# Fitting a minibinder to a hydrophobic patch with a charged rim

The site on this target, a PAS domain-containing protein from Alphaproteobacteria, posed a mixed chemical problem. Leucines and prolines lay exposed along its loops, surrounded by several arginines, a lysine and an aspartate. A binder had to cover the nonpolar surface without stripping water from charged groups that it could not pair.

Target sequence: MTEVRMIFSFPGGPGGSRAATGAGFPAIARVRAYWEGLRAETGQIPLRADLDPRGLAQALDHVFVADRIGTGLLRLRIAGMGLTDLAGLDMKGLPLSCLFLPEARLKLAQSAEQVFTMPAVAEVQLEAERGIGRPGLLARLLLMPLRSGSGGCDLALGCLETSGEMGRSPRRFTVLRSTETRLTIPPISPGPTRDPAPGFAESPAPPPRAPHLRLVHSVD

Starting minibinder: DDEYEEFYDSNGKKYKYRAKDGNIYLKGPPYSPEIVKTLKDLDFEWDKDKKAWVLPADFHNPYVKPPQ

Structure prediction before any mutation:
């Protein structure tokens, strides 16, 4: 029997806060299904190296990959154009929290830490700050763990999808609701330390393992 | 100075990035008033000694303990 994906027929949603929009976030659903498919193939948290952009297709503008550069702090390594549009400048290299109002950053940090430490999938319901030229804008943030080449759970696949008129950048969000779903995955012994992703400038030897930082020379 | 990484935005403009002691340092954004306003709206502060935009980590990371 084909499981009915009936959530998509809920134009108003089941109630509660902004989650009541129901199936208004198709990129979130696609990215979640893609990640779950990778996980199902191995029974483990997917490796960053296993990501294939073709598997994300129409959702790519909303997708990002981030690493943990501090407790509660995610730095974007790859960011779709939708994030650039929200920020008003390229988000690559910047913390995800740049798109959040200060009062929302604790909840974001807590959700991000749960992604890495439980581990968990986090789904966060967002609303952008309103202002002149900045209309109401709903969004949903999905964060899911990835393993780096070292085998550690220190990367995340993310999707930030909006619903409504974007208005004038930057658009910065408050958190309406956050849900973290624990993953029941057998523990993996960490592998030997592995090199950072090739093709980037080599990371310095940072104490917090910035293998995802690319250190290049500054002449200034 | 040699610790900055180079990134390119979607328009091919070069940025330089560095993370140190929980702070994010960014060089290279265009000088336009719009970009400067965007950086300030994103909580960056200009550090004229380092000639870089600085995003303090403790401003963005509630888990960073006070150093003292």
């Amino acid at each position: 029997m084909t499981e009915v994906r009936m959530i998509f027929s809920f134009p108003g949603g089941p109630g509660g806060s902004r989650a009541a929009t129901g199936a208004g976030f198709p990129a979130i659903a696609r990215v979640r299904a893609y990640w779950e498919g990778l996980r199902a193939e191995t029974g483990q948290i997917p490796l960053r190296a296993d990501l294939d952009p073709r598997g994300l297709a129409q959702a790519l503008d909303h997708v990002f990959v981030a690493d943990r550069i501090g407790t509660g702090l995610l730095r974007l390594r790859i960011a779709g154009m939708g994030l650039t549009d929200l920020a008003g400048l390229d988000m690559k290299g910047l913390p995800l929290s740049c798109l959040f109002l200060p009062e929302a950053r604790l909840k974001l940090a807590q959700s991000a830490e749960q992604v890495f430490t439980m581990p968990a999938v986090a789904e966060v319901q967002l609303e952008a700050e309103r202002g002149i030229g900045r209309p109401g804008l709903l969004a949903r943030l999905l964060l899911m763990p990835l393993r780096s080449g070292s085998g550690g759970c220190d990367l995340a696949l993310g999707c930030l999808e909006t619903s409504g008129e974007m208005g004038r950048s930057p658009r910065r969000f408050t958190v309406l609701r956050s849900t973290e779903t624990r993953l029941t995955i057998p523990p993996i012994s960490p592998g030997p330390t592995r090199d950072p992703a090739p093709g980037f400038a080599e990371s310095p030897a940072p104490p917090p393992r910035a293998p995802h930082l690319r250190l290049v020379h500054s002449v200034d | 100075d040699d610790e900055y990484e180079e990134f390119y935005d979607s328009n091919g403009k070069k940025y330089k990035y560095r993370a140190k002691d929980g702070n994010i340092y960014l060089k290279g954004p265009p000088y336009s008033p719009e970009i400067v306003k965007t950086l300030k709206d994103l909580d960056f502060e200009w550090d004229k000694d380092k000639k870089a935009w600085v995003l303090p980590a403790d401003f963005h990371n509630p888990y960073v303990k006070p150093p003292q």

All structures and changes in binding described here were computed, not measured. Mutations were always in the 68-residue binder, and every residue numbered 69 or higher belongs to the target. Each variant was built on the running best and compared with it.

## The binder helix and the target's leucine loop

The first variant combined D to T at position 2 with L to H at position 42, and was predicted to diminish binding sharply. D2, in a loop, had no stable partner, but L42 in the binder helix lay against target L89 and P170. The variant could not be placed reliably on the target. A polar imidazole probably suited that nonpolar spot poorly, although the two mutations were not separated.

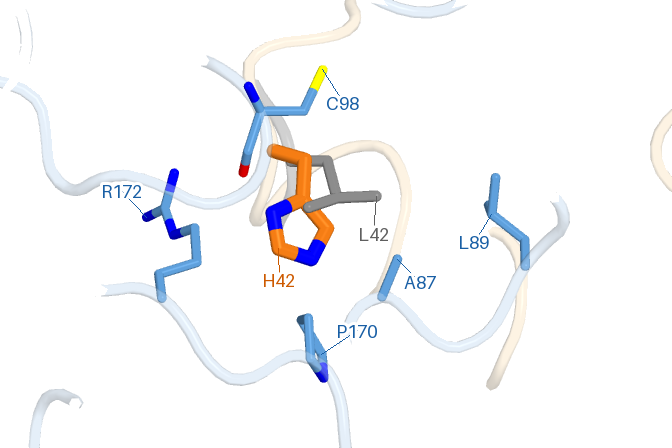
L to H at position 42, overlaid on the earlier pose, with the old side chain in gray, the new one in orange and target residues including L89 and P170 in blue. The close-ups each come from a single predicted structure, whose polar contacts are dashed; the description keeps to bonds found in a majority of the models.

With S to I at position 10 and L to Y at position 42, the modelled interaction also became much weaker. S10, on the first strand, had only grazed target M81 and D90. Again no dependable binding mode emerged. Both substitutions at 42 put a rigid ring with a polar group in place of leucine, which suggested a preference for an aliphatic side chain.

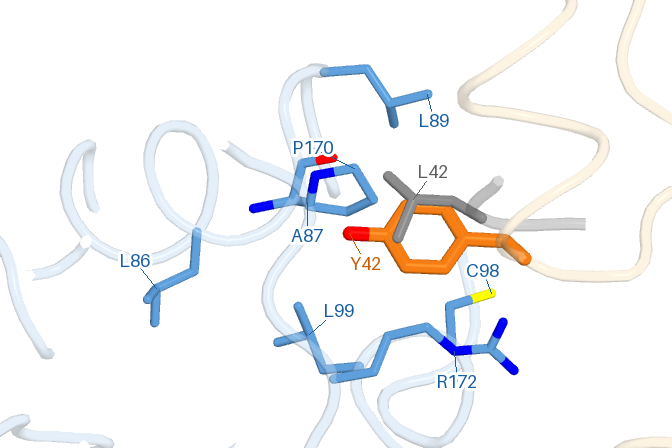
L to Y at position 42, among target A87, L89, C98, P170 and R172.

Changing I to A at position 24 and F to K at position 44 was strongly disfavored by the calculation. I24, on the third strand, had covered target P95, while F44, just past the helix, had rested on target L94. No trustworthy complex was obtained. Shrinking one hydrophobic side chain and charging another plausibly undid this nonpolar contact, and the starting design remained the running best.

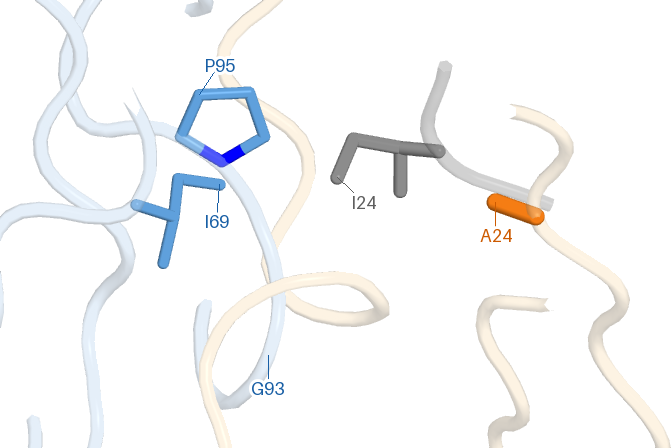
I to A at position 24, overlaid on the earlier pose beside target I69, G93 and P95.

## The C-terminal loop and the sheet

D to L at position 1, together with F to Q at position 59, was expected to enhance affinity greatly. At the N-terminus, D1 had brushed target S218, and L1 found no lasting partner. In the C-terminal loop, F59 had hardly reached target R105, whereas Q59 made a backbone hydrogen bond to it. The binder shifted, bringing L42 against target R172 and easing L55 away from target P95. Since the new bond used the backbone, glutamine may have helped through loop conformation. Both mutations were carried forward.

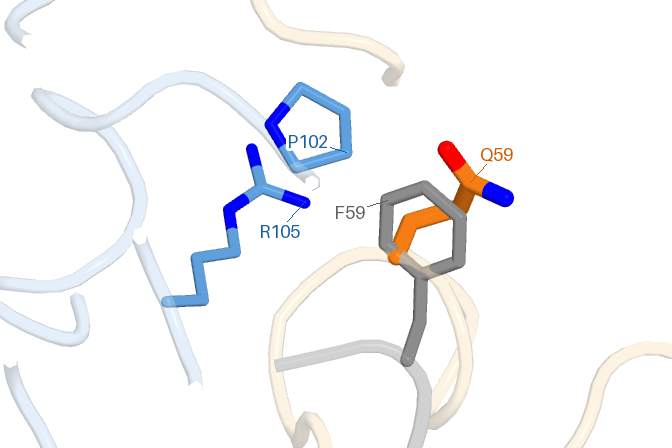
F to Q at position 59, with target P102 and R105.

A variant with F to S at position 7 and L to F at position 26 was inferior by the score. On the first strand, F7 had lain along target K92, which the short serine scarcely reached. On the third strand, L26 had touched target L94, while the bulkier F26 met target L89 instead. The binder moved and its Y17 stopped packing against target R75, so either mutation could have been responsible.

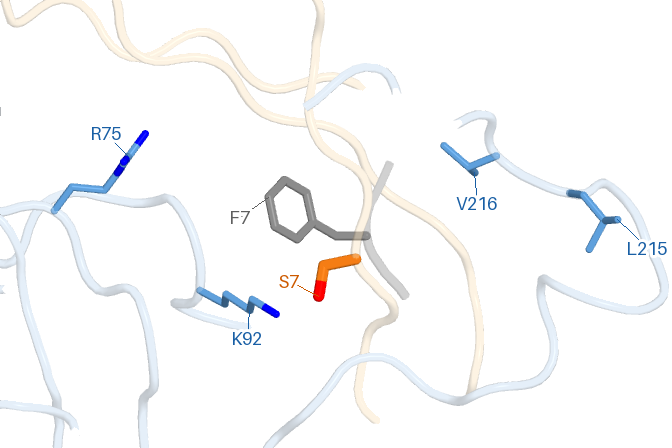
F to S at position 7, with target R75 and K92 among the residues shown.

Y to F at position 17 plus H to Q at position 60 was predicted to reduce affinity. Y17, on the second strand, had hydrogen-bonded to target R75 and the backbone of G93. Lacking the hydroxyl, F17 simply packed against target I69, R75 and G93. In the loop, H60 had covered target P95 and made a backbone hydrogen bond to S97, and Q60 traded both for contact with target P102. In the altered pose, F44 also left target L94 and P62 left target R105, spreading the losses across the interface.

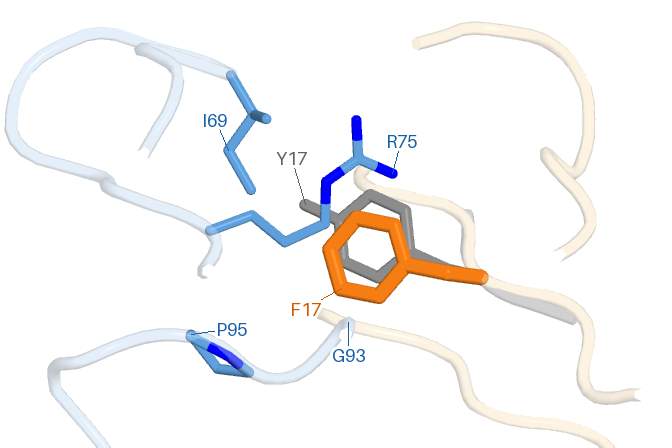
Y to F at position 17 near target I69, R75, G93 and P95, with the old binder overlaid on the new pose.

The modelled interaction weakened greatly with G to W at position 12 and L to I at position 55. The loop residue G12 had made no consistent contact, and L55, on the fifth strand, had only skimmed target P95 and C98. The variant had no reliable pose, which those sparse contacts did not explain. One possibility is that the binder's fold needed glycine's backbone freedom.

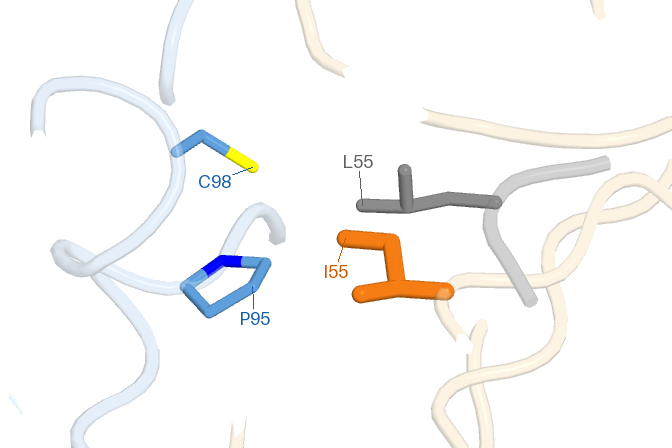
L to I at position 55, beside target P95 and C98.

N to I at position 61 with Y to T at position 63 was far inferior by the score. These loop residues had reached the target together, N61 at L73 and Y63 across T71, L106 and A109. Neither replacement held a contact. As the binder moved, D41 lost its backbone hydrogen bond to target R172, F44 slid from target L94 to C98, H60 left target P95, and D9 approached the like-charged target D90. The loop therefore seemed to help orient the whole binder.

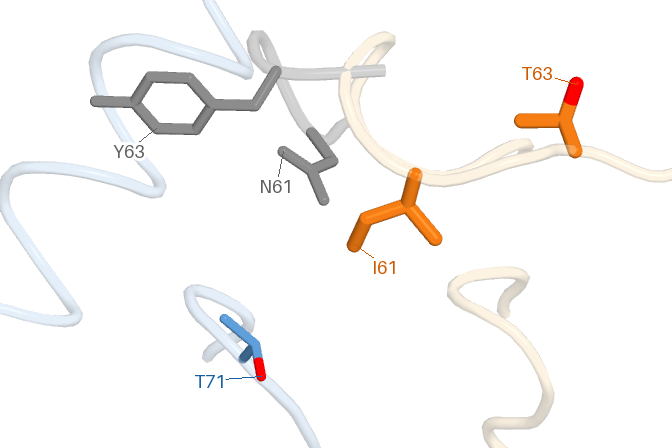
N to I at position 61 and Y to T at position 63 near target T71, with the old binder overlaid on the new pose.

## The charged rim and the helix edge

The calculation disfavored Y to R at position 17 paired with T to I at position 38. In a shifted pose, R17 gave up tyrosine's contacts with target R75, hydrogen-bonded to the target backbone at D90, M91 and K92, and lay along K92 to L94. In the helix, I38 touched target G88 and L89 just as threonine had. The new hydrogen bonds may not have repaid the cost of partly burying a positive charge near other basic residues.

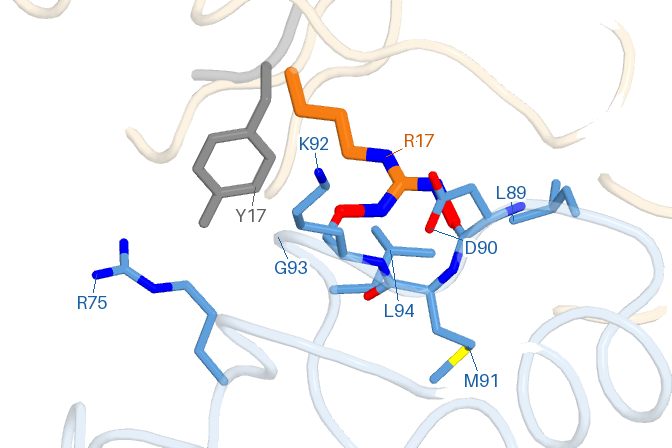
Y to R at position 17, with target R75 and the loop from L89 to L94.

E to D at position 5 and D to F at position 43 were together expected to reduce affinity severely. E5, on the first strand, had formed a salt bridge with target R75, and D43, just after the helix, had paired with target R105 and R172. No convincing pose remained. Shortening one acid and removing the other probably left those arginines poorly matched.

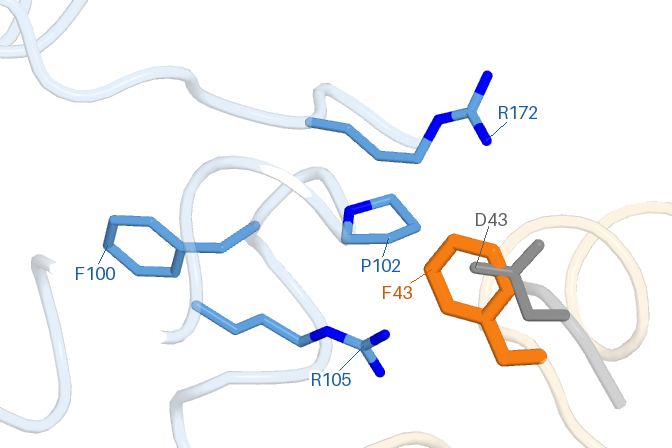
D to F at position 43, with target F100, P102, R105 and R172.

Combining T to I at position 38 with Q to F at position 59 made the modelled interaction much weaker. I38 again kept its contacts with target G88 and L89. F59 leaned on target P102 and R105, but the backbone hydrogen bond to R105 disappeared and the binder shifted. This mirrored the earlier gain with glutamine and pointed toward position 59, though neither exchange was made alone.

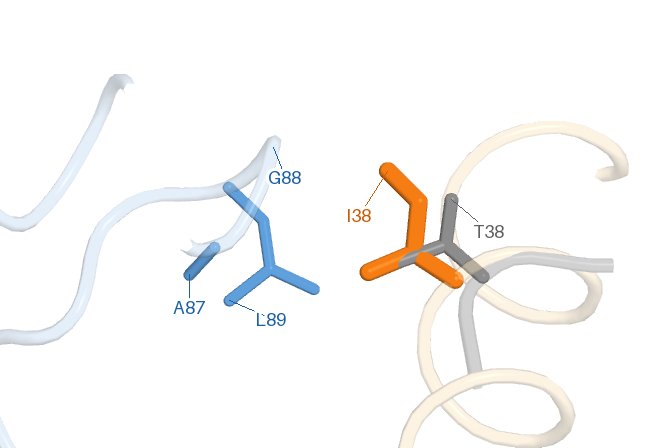
T to I at position 38, beside target A87, G88 and L89.

On its own, D to V at position 9 left predicted binding essentially unchanged. Either side chain on this strand rested against target D90, and L55 regained contact with target P95. Removing an acid beside another acid brought no evident benefit, so the running best kept D9.

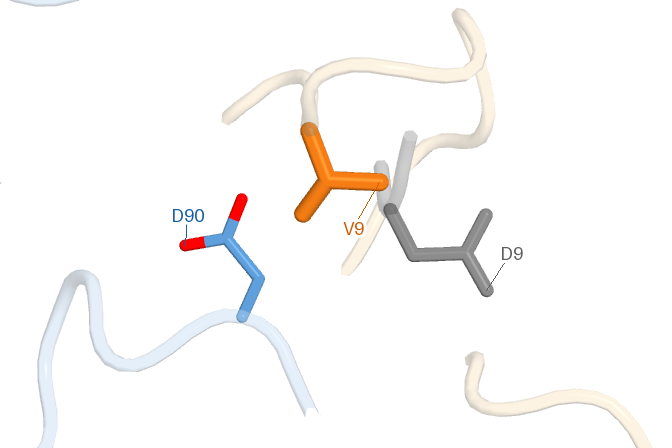
D to V at position 9, next to target D90.

## The surface around target G93 and P95

F to E at position 7 with H to F at position 60 was predicted to boost binding. E7 still lay against target K92, now with a complementary charge but no salt bridge. F60 preserved histidine's contact with target P95 and its backbone hydrogen bond to S97, and L55 returned to target P95. A less polar ring may have suited the proline better, although the contacts changed little. Both mutations entered the running best.

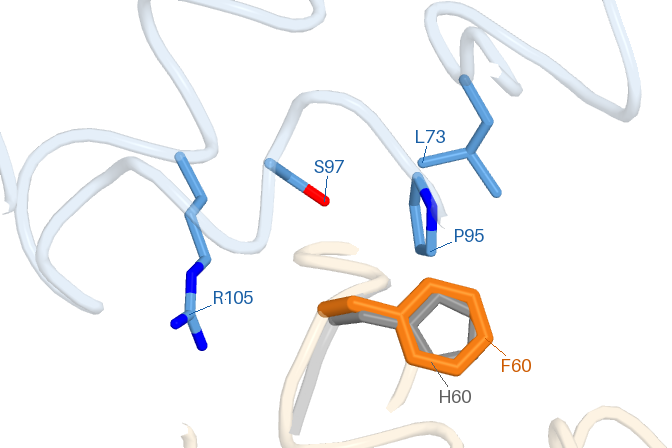
H to F at position 60, with target L73, P95, S97 and R105.

The single mutation Y to I at position 17 was superior by the score. In this background, Y17 had hydrogen-bonded to target R77 and touched G93. Isoleucine lost that bond but covered both target G93 and L94. The binder repositioned so that L1 and D2 met target I69, with D2 adding a backbone-to-backbone hydrogen bond. Meanwhile E7's packing and Y8's backbone bond to target K92 were lost, as was S10's contact with target M81. The compact hydrophobic side chain apparently allowed a better overall fit, and it was kept.

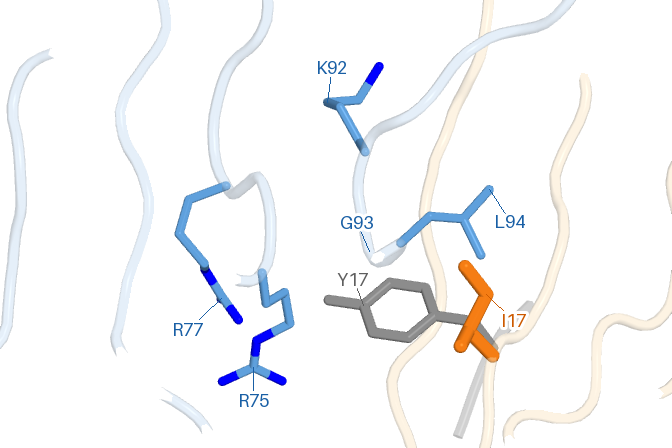
Y to I at position 17, with target R75, R77, G93 and L94.

P to T at position 62 and Y to A at position 63 were jointly expected to reduce affinity. P62 had sat on target R105 and L106, and Y63 on target T71, L106 and A109. Neither new residue engaged the target steadily. F60 also lost its backbone bond to target S97 and N61 left target L73, suggesting that the loop loosened without its rigid proline and broad aromatic ring.

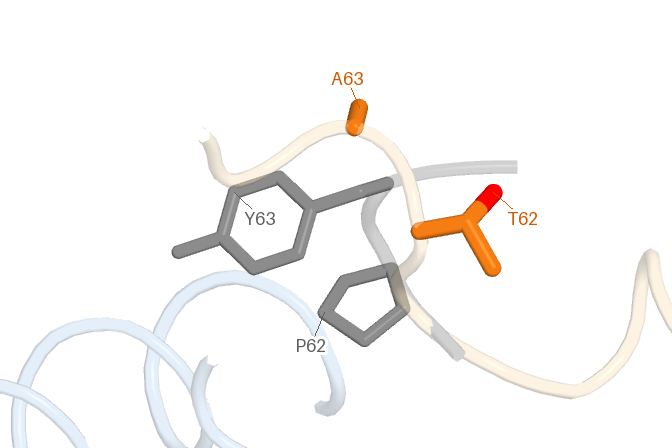
P to T at position 62 and Y to A at position 63, with the old binder overlaid on the new pose.

The modelled interaction grew stronger with D to Y at position 58 and F to W at position 60. Loop position 58 only grazed target R105 before and after. W60 retained phenylalanine's contacts with target L73 and P95 and the backbone bond to S97, and it also reached target I69, while Y63 let go of target T71. The larger indole offered the likelier explanation, but it was not tested alone. Both mutations were kept.

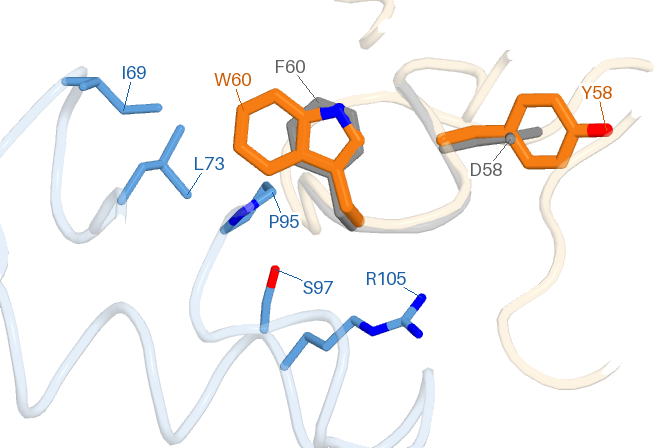
D to Y at position 58 and F to W at position 60, with target I69, L73, P95, S97 and R105.

## The interface as a whole

That variant was the best overall, with a confidently modelled interface and much stronger predicted binding than the start. It carried L1, E7, I17, Y58, Q59 and W60.

Final sequence: LDEYEEEYDSNGKKYKIRAKDGNIYLKGPPYSPEIVKTLKDLDFEWDKDKKAWVLPAYQWNPYVKPPQ

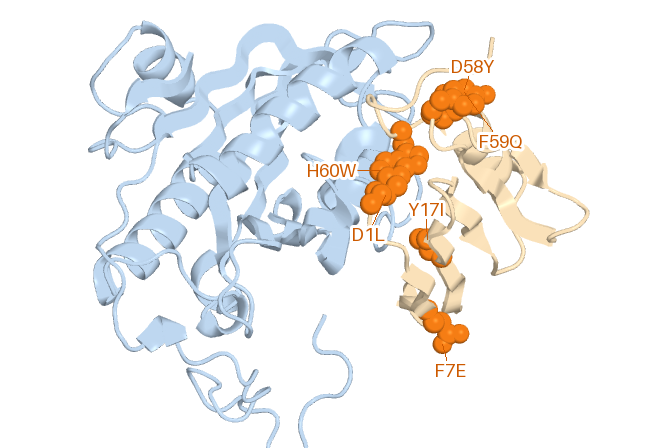
The final complex, with the target in pale blue, the binder in pale orange and side chains that differ from the start as orange spheres.

The predictions favored a hydrophobic center, with binder L42 on target L89 and P170, F44 on target L94, and I24 on target P95. Isoleucine at position 17, over target G93 and L94, was the only improvement traced to a single mutation. Around this center, acids answered the target's arginines: E6 paired with R75 and R77, D41 with R134, and D43 with R172. In the C-terminal loop, the favored designs had glutamine at 59, a large aromatic at 60, and N61, P62 and Y63 intact against target L73, R105, L106 and A109.

The warnings came from paired mutations and were therefore less certain. The calculation disfavored variants with polar rings at 42, small or charged replacements at 24 and 44, arginine or phenylalanine at 17, no acid at 43, or a small side chain at 63. Overall, it preferred well-fitted nonpolar side chains over the target's loop, acids at the arginine rim, and a binder loop that stayed seated against the target helix.